# Designing a nanobody against a DUF6922 protein

The target was a DUF6922 domain-containing protein from the Microgenomates group.

Target sequence: MRSSQNKIPPFLQGVLWSTKIENLDPRDDKIYIINQVLSYGSLSMIKWLFQTYPKETICDVFLHHPIKDYFPSRFNLVKNYLLKLENRNLDPKSYVKNIPRNFR

Starting nanobody, numbered sequentially along the chain: QVQLVESGGGLVQPGGSLRLSCAASGFTLSDYSMYWVRQAPGKGPEWLSHMMSSGYYKKYTDSVKGRFTISRDNAKNTLYLQMNSLKPDDTAVYYCVAREGGPDGLAYWGQGTQVTVSS

The predicted pose of the binder on its target:
Amino acid sequence: MRSSQNKIPPFLQGVLWSTKIENLDPRDDKIYIINQVLSYGSLSMIKWLFQTYPKETICDVFLHHPIKDYFPSRFNLVKNYLLKLENRNLDPKSYVKNIPRNFR
Amino acid sequence: QVQLVESGGGLVQPGGSLRLSCAASGFTLSDYSMYWVRQAPGKGPEWLSHMMSSGYYKKYTDSVKGRFTISRDNAKNTLYLQMNSLKPDDTAVYYCVAREGGPDGLAYWGQGTQVTVSS
């Protein structure tokens, strides 16, 4: 059994806030892990993501299970440069985080 | 003003059911990751369930998996926790939590609702 393949590296804890990484499974929690790393991950976390999941799986989660956590520049990076979806019309409202109107 | 108000707690016999509600005001609940957390007397907080803003990802801690269900009603801006097959060990104050994304994200807590499971 490849235990390293079944464990999430500790350095990912910085973007996986919902629970301790020991309680996450890369298969069962892939939607959470993929979304958090695409939204907030460092370059090394993104590298891990593409080494861990097929690009097709990452793309499927991005397209079909989006979260509203992206800054606009990060959404552009992921959509157009990481996933090469330049020709897809995606509604930014499904991806770009809303900034609360509390000050200004 | 951002506010979360829990309700639906109470006294229930073992094996019973309760449905907790968390009404959100001042923000759109479906834009945030939402959590249910409980704190039993003399214990630290226990994360129970998480729903991402999309609503497609839901996770439960092992102690409640299969018995508790997180859900939401976007039209009412309300989060729910359906609690079935309640046990005395489920006795606690239950909190609804909304968290902003990112490393600087704030967490907004409700006041809590007491659930007591005893015969």
């Amino acid at each position: 059994m490849r235990s390293s393949q079944n464990k999430i590296p500790p350095f990912l804890q910085g973007v996986l806030w919902s629970t301790k990484i020991e309680n996450l499974d890369p298969r069962d929690d892939k939607i959470y892990i993929i979304n958090q790393v695409l939204s907030y991950g460092s370059l090394s976390m993104i590298k891990w993501l593409f080494q861990t999941y097929p690009k097709e799986t990452i793309c499927d989660v991005f397209l079909h299970h989006p979260i509203k956590d992206y800054f606009p520049s990060r959404f552009n990076l992921v959509k157009n440069y990481l996933l090469k979806l330049e020709n897809r019309n995606l509604d930014p409202k499904s991806y770009v985080k809303n900034i609360p109107r509390n000050f200004r | 003003q951002v506010q979360l108000v829990e309700s639906g707690g109470g006294l229930v016999q073992p094996g019973g059911s309760l449905r907790l509600s968390c009404a959100a005001s001042g923000f759109t609940l479906s834009d945030y990751s939402m959590y249910w957390v409980r704190q039993a007397p003399g214990k630290g907080p226990e994360w129970l369930s998480h729903m991402m803003s999309s609503g497609y990802y839901k996770k439960y801690t092992d102690s409640v998996k299969g018995r508790f269900t997180i859900s939401r009603d976007n039209a009412k801006n309300t989060l729910y926790l359906q609690m079935n097959s309640l046990k005395p060990d489920d006795t606690a104050v239950y909190y609804c939590v909304a968290r902003e994304g990112g490393p600087d994200g704030l967490a907004y807590w409700g006041q809590g609702t007491q659930v007591t499971v005893s015969s």

Every structure and outcome here reflects a prediction of the interface, not a laboratory measurement.

## Across the three binding loops

The first candidate, D31M/R99L, was predicted to weaken binding greatly. In the nanobody's CDR1 loop, Asp31 had formed a salt bridge with target Lys68 and a hydrogen bond with target Asn98, while Arg99 in CDR3 had rested against target Trp17. Methionine could not replace that charge pairing, but with no reliable pose and two changes at once, the cause stayed uncertain.

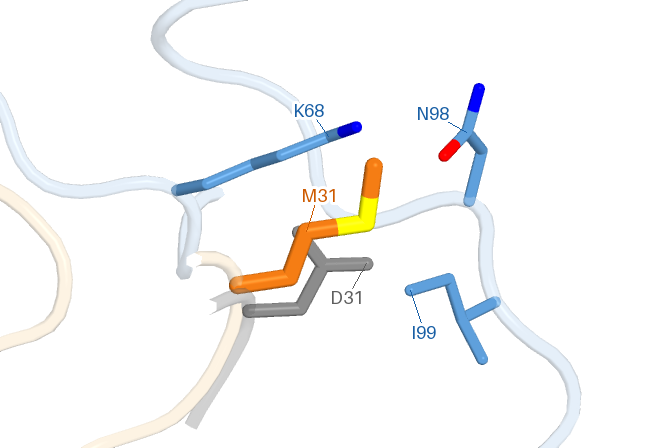
D31M is shown near target Lys68, Asn98 and Ile99, with the old side chain gray, the new one orange and target residues blue. Each close-up shows one of several predicted models, with close polar atoms joined by dashes; some don't hold up in repeat predictions, and the text doesn't count them.

S53N/E100Q, also made from the starting design, was expected to help and became the running best. In CDR2, Asn53 kept serine's hydrogen bond to the backbone of target Lys68 and also packed against that residue. Nearby, binder Ser54 gained a hydrogen bond to the backbone of target Pro66, and binder Met52 traded target Tyr32 for Asn35. Position 100 in CDR3 made no lasting contact before or after, which pointed toward Asn53 without isolating it.

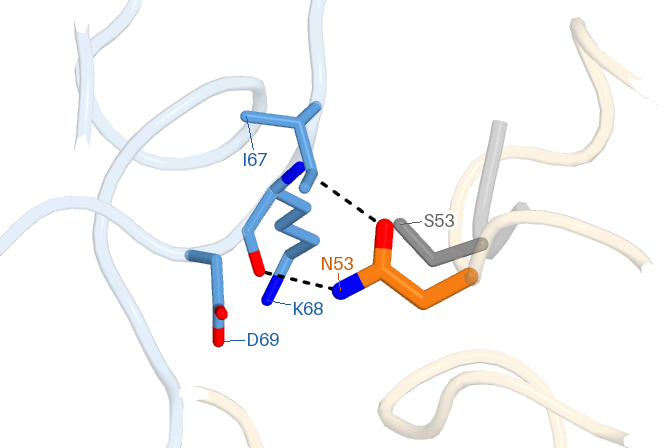
S53N is shown beside target Ile67, Lys68 and Asp69.

With Y32T/Y56R, predicted binding fell sharply. The binder's Tyr32 had only grazed target Pro100, whereas its Tyr56 in CDR2 had lain against target His65 and Pro66. Swapping that flat ring for a flexible, charged chain may have cost packing, though no dependable pose emerged to show it.

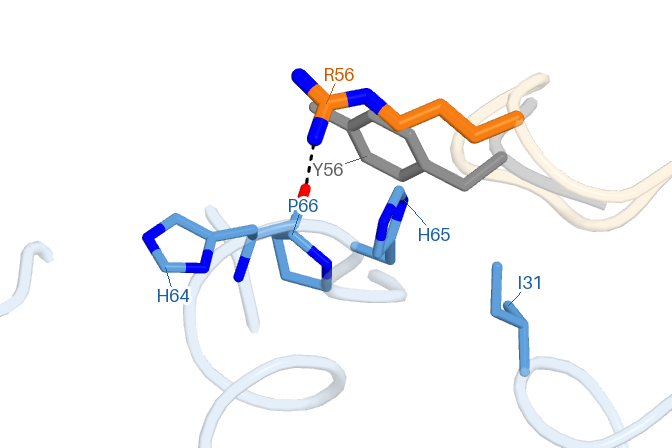
Y56R appears with target Ile31, His64, His65 and Pro66.

S54W/K59E was expected to hurt badly, and the nanobody could not be placed with confidence. Tryptophan removed the small hydroxyl that suited the backbone of target Pro66. Lys59 in CDR2 had formed a salt bridge with target Asp29 and a hydrogen bond to the backbone of target Asn23, so glutamate may have turned attraction into repulsion.

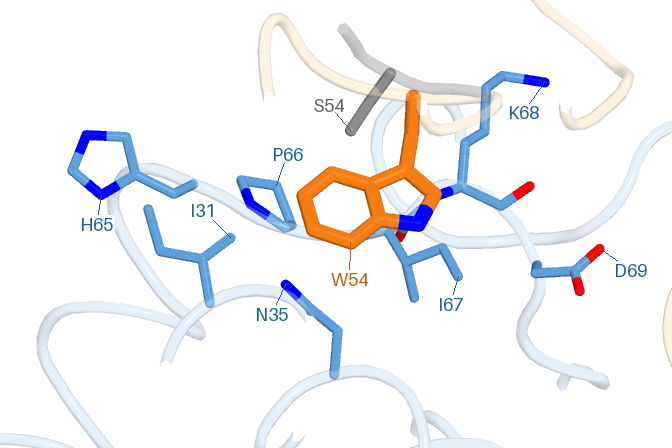
S54W is laid onto the earlier pose, near target Pro66, Ile67 and Lys68.

Next came Y56N/G102M, predicted to weaken binding severely. It took away the ring beside target His65 and Pro66 and added a side chain to Gly102 in CDR3, whose backbone had hydrogen-bonded to target Tyr40. Glycine allows turns that other residues resist, so either mutation could have explained the lack of a settled pose.

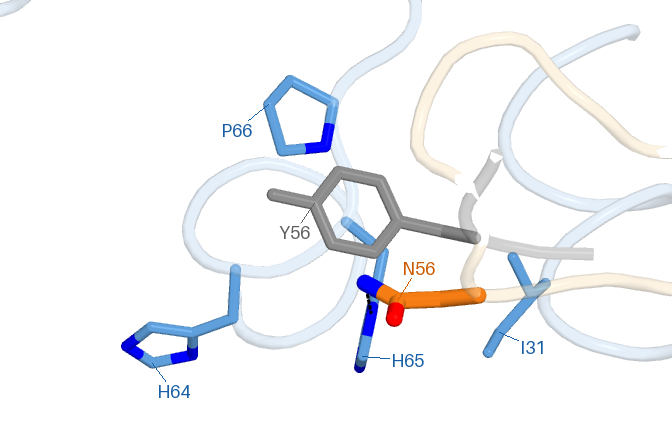
Y56N is drawn beside target His64, His65 and Pro66.

## CDR2 and its neighbours

M52E alone was expected to hurt greatly. The binder's Met52 had nestled against target Asn35 and Ile67, and glutamate left both for target Tyr32, which binder His50 no longer touched. The likely problem was a charge on a partly nonpolar surface, where shedding water is costly. A new hydrogen bond from binder Tyr35 to target Ser18 did not compensate.

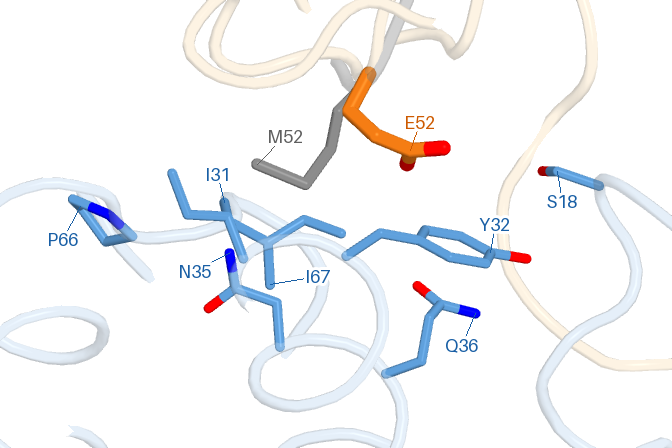
M52E is shown among target Tyr32, Asn35, Gln36 and Ile67.

For M52W/Y56I, the prediction was much weaker binding, with no trustworthy pose. Both replacements were hydrophobic, so shape may have mattered. Tryptophan was perhaps too bulky beside target Asn35 and Ile67, and branched isoleucine offered no flat face to target His65 and Pro66.

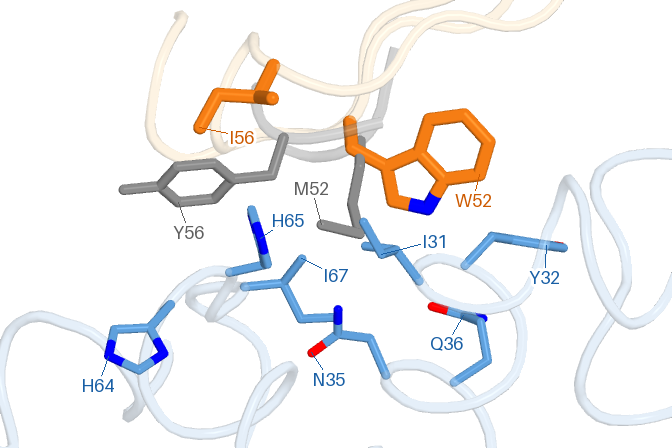
M52W/Y56I appears with target Tyr32, Asn35, His65 and Ile67.

M52D was predicted to weaken binding substantially. Aspartate still touched target Ile67 but lost Asn35, and the binder's Ser54 and Tyr56 both let go of target Pro66. Binder Asn53 gained contacts with target Ile67 and Asp69, yet the outcome again suggested that position 52 tolerated a negative charge poorly.

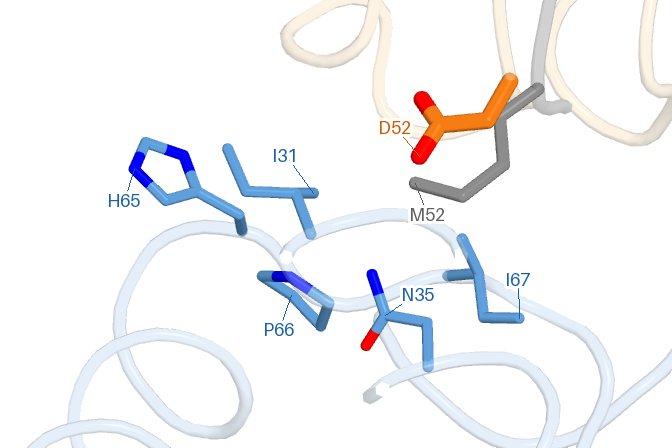
M52D is drawn near target Asn35, Pro66 and Ile67.

The candidate D31N/Y56L was expected to hurt severely and gave no reliable pose. Asparagine removed the charge that had paired with target Lys68, while leucine replaced the aromatic surface against target His65 and Pro66. Their effects could not be separated.

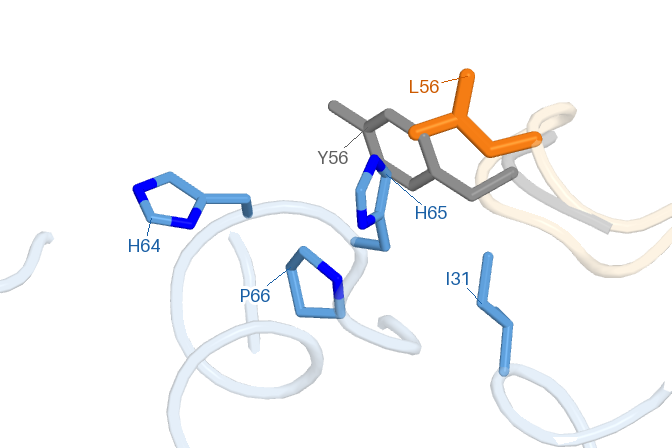
Y56L is overlaid on the earlier pose, beside target His65 and Pro66.

Y56N/G101A brought a large drop in predicted binding. Besides losing the same ring, it added a methyl group to Gly101 in CDR3, whose backbone had hydrogen-bonded to target Lys97. That might have strained the loop, but the modelled complex was too uncertain to say.

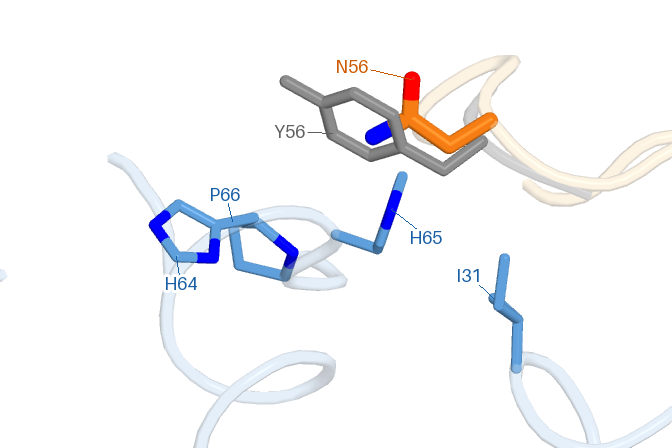
Y56N is shown with target Ile31, His65 and Pro66.

On its own, Y57R was predicted to weaken binding greatly. The binder's Tyr57 had hydrogen-bonded to target Asp29 and packed against both it and target Tyr32. Arginine could in principle have paired with that aspartate, yet no convincing pose formed, suggesting that the ring and its hydroxyl mattered more than an opposite charge.

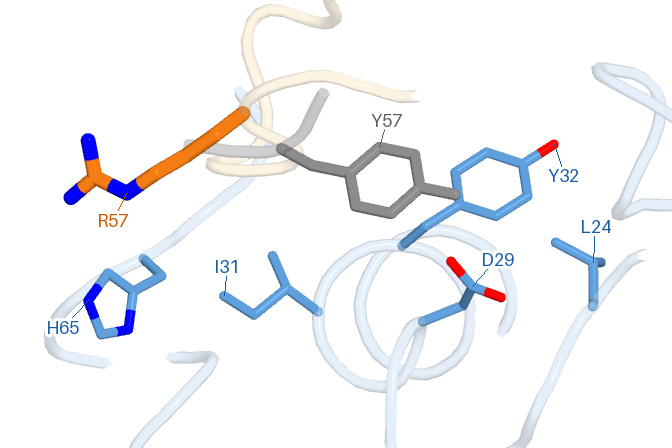
Y57R is placed on the earlier pose, near target Asp29, Ile31 and Tyr32.

## The loops around target Trp17 and Ile67

S33D was expected to help, and it joined S53N/E100Q in the running best. Neither serine nor aspartate at this CDR1 position held a steady contact with the target, although binder Pro103 now leaned on target Trp17. An indirect effect on CDR3 was possible, but the contacts did not establish the reason.

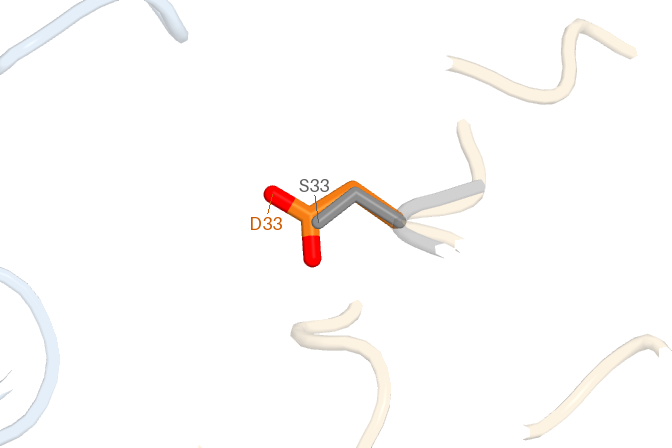
S33D is shown with no target residue close enough to draw.

D31S/G102K was predicted to weaken binding. Ser31 lost aspartate's links to target Lys68 and Asn98. Lys102 gave up the backbone hydrogen bond to target Tyr40 and lay against target Trp17, which binder Arg99 no longer touched. Either loss of polar contacts could have contributed.

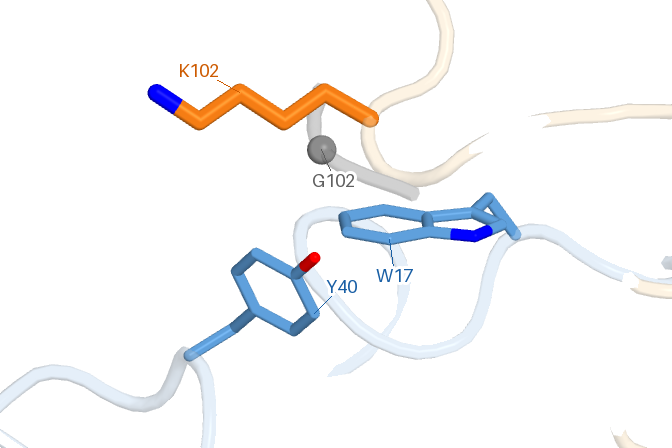
G102K appears beside target Trp17 and Tyr40.

M52Q was expected to hurt. Glutamine kept the contact with target Ile67, exchanged target Asn35 for Tyr32 and added a hydrogen bond to target Gln36. That bond apparently did not repay the cost of burying a polar amide, consistent with the two acidic replacements.

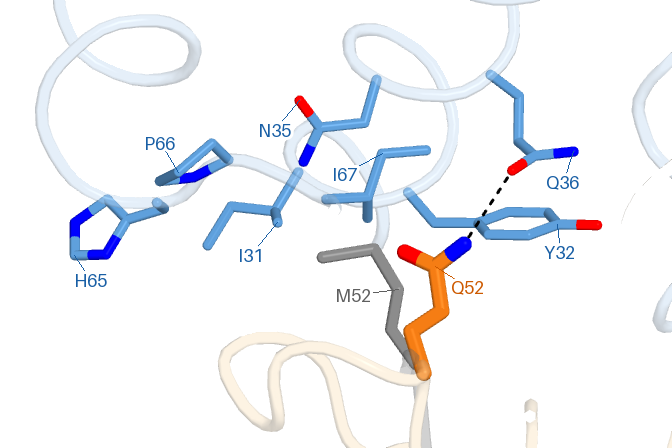
M52Q is drawn among target Tyr32, Asn35, Gln36 and Ile67.

With Y56T/Y57D, binding was predicted to be far weaker, and no pose was dependable. The neighbouring CDR2 rings had together covered target Asp29, Ile31, Tyr32, His65 and Pro66. Short side chains probably could not span that surface, and the new aspartate may have repelled target Asp29.

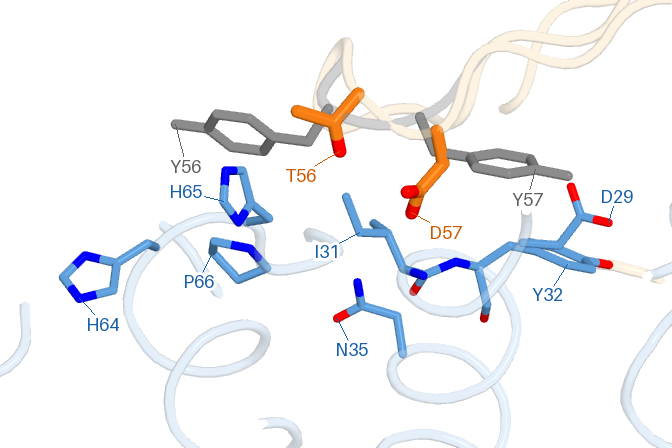
Y56T/Y57D is laid onto the earlier pose, near target Asp29, Tyr32, His65 and Pro66.

M34N/N53I was predicted to strengthen binding and became the running best. Position 34 in CDR1 had no stable target contact in either form. Ile53 gave up the hydrogen bond to the backbone of target Lys68 but packed along target Ile67, Lys68 and Asp69. The binder's Tyr35 and His50 gained hydrogen bonds to target Ser18, its Met52 regained target Tyr32, and its Ser54 released target Pro66. Broader packing was a plausible reason for the gain, though neither mutation was tested alone.

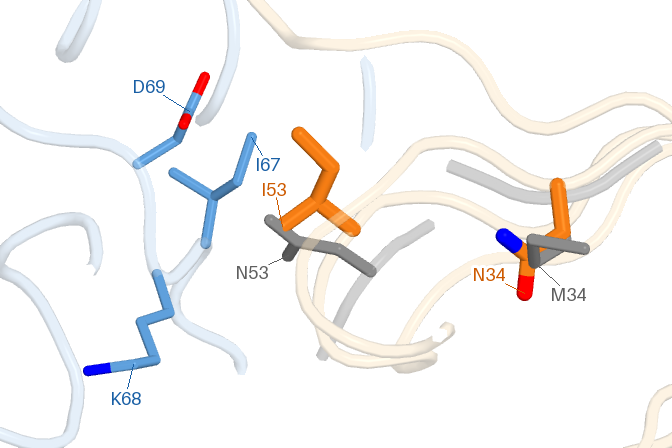
M34N/N53I is shown with target Ile67, Lys68 and Asp69.

## The whole interface

The overall best design carried S33D/M34N/S53I/E100Q relative to the start. It was predicted to bind far better, with a confidently modelled interface.

Final sequence: QVQLVESGGGLVQPGGSLRLSCAASGFTLSDYDNYWVRQAPGKGPEWLSHMMISGYYKKYTDSVKGRFTISRDNAKNTLYLQMNSLKPDDTAVYYCVARQGGPDGLAYWGQGTQVTVSS

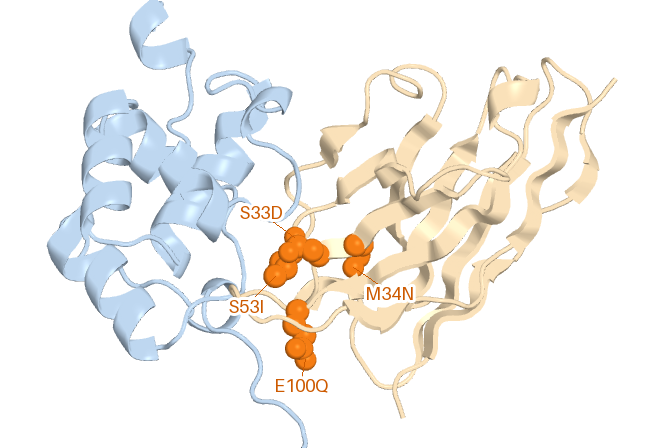
The final complex is shown with the target pale blue, the binder pale orange and the side chains of S33D/M34N/S53I/E100Q as orange spheres.

So what did this target want? The predictions favored an interface carried largely by CDR2, with flexible, nonpolar Met52 against target Tyr32, Asn35 and Ile67, and Ile53 along target Ile67 to Asp69. They favored tyrosine at binder position 57, facing target Asp29 and Tyr32, and probably at 56, facing target His65 and Pro66, although Tyr56 was never changed alone.

Polar contacts surrounded that core. The binder's Lys59 paired with target Asp29, its Ser54 bonded to the backbone of target Lys68, and its Tyr35 and His50 bonded to target Ser18. In the final model, binder Asp31 kept its hydrogen bond to target Asn98 but not its salt bridge, and binder Asp33 hydrogen-bonded to target Trp17. From CDR3, Arg99 and Pro103 packed against that tryptophan, while the Gly102 backbone held target Tyr40.

The predictions argued most directly against acidic side chains or glutamine at binder position 52, and against arginine at 57. On the weaker evidence of paired mutations, they also favored keeping the binder's Asp31, Tyr56, Lys59 and Arg99, and avoiding added bulk at positions 54, 101 and 102.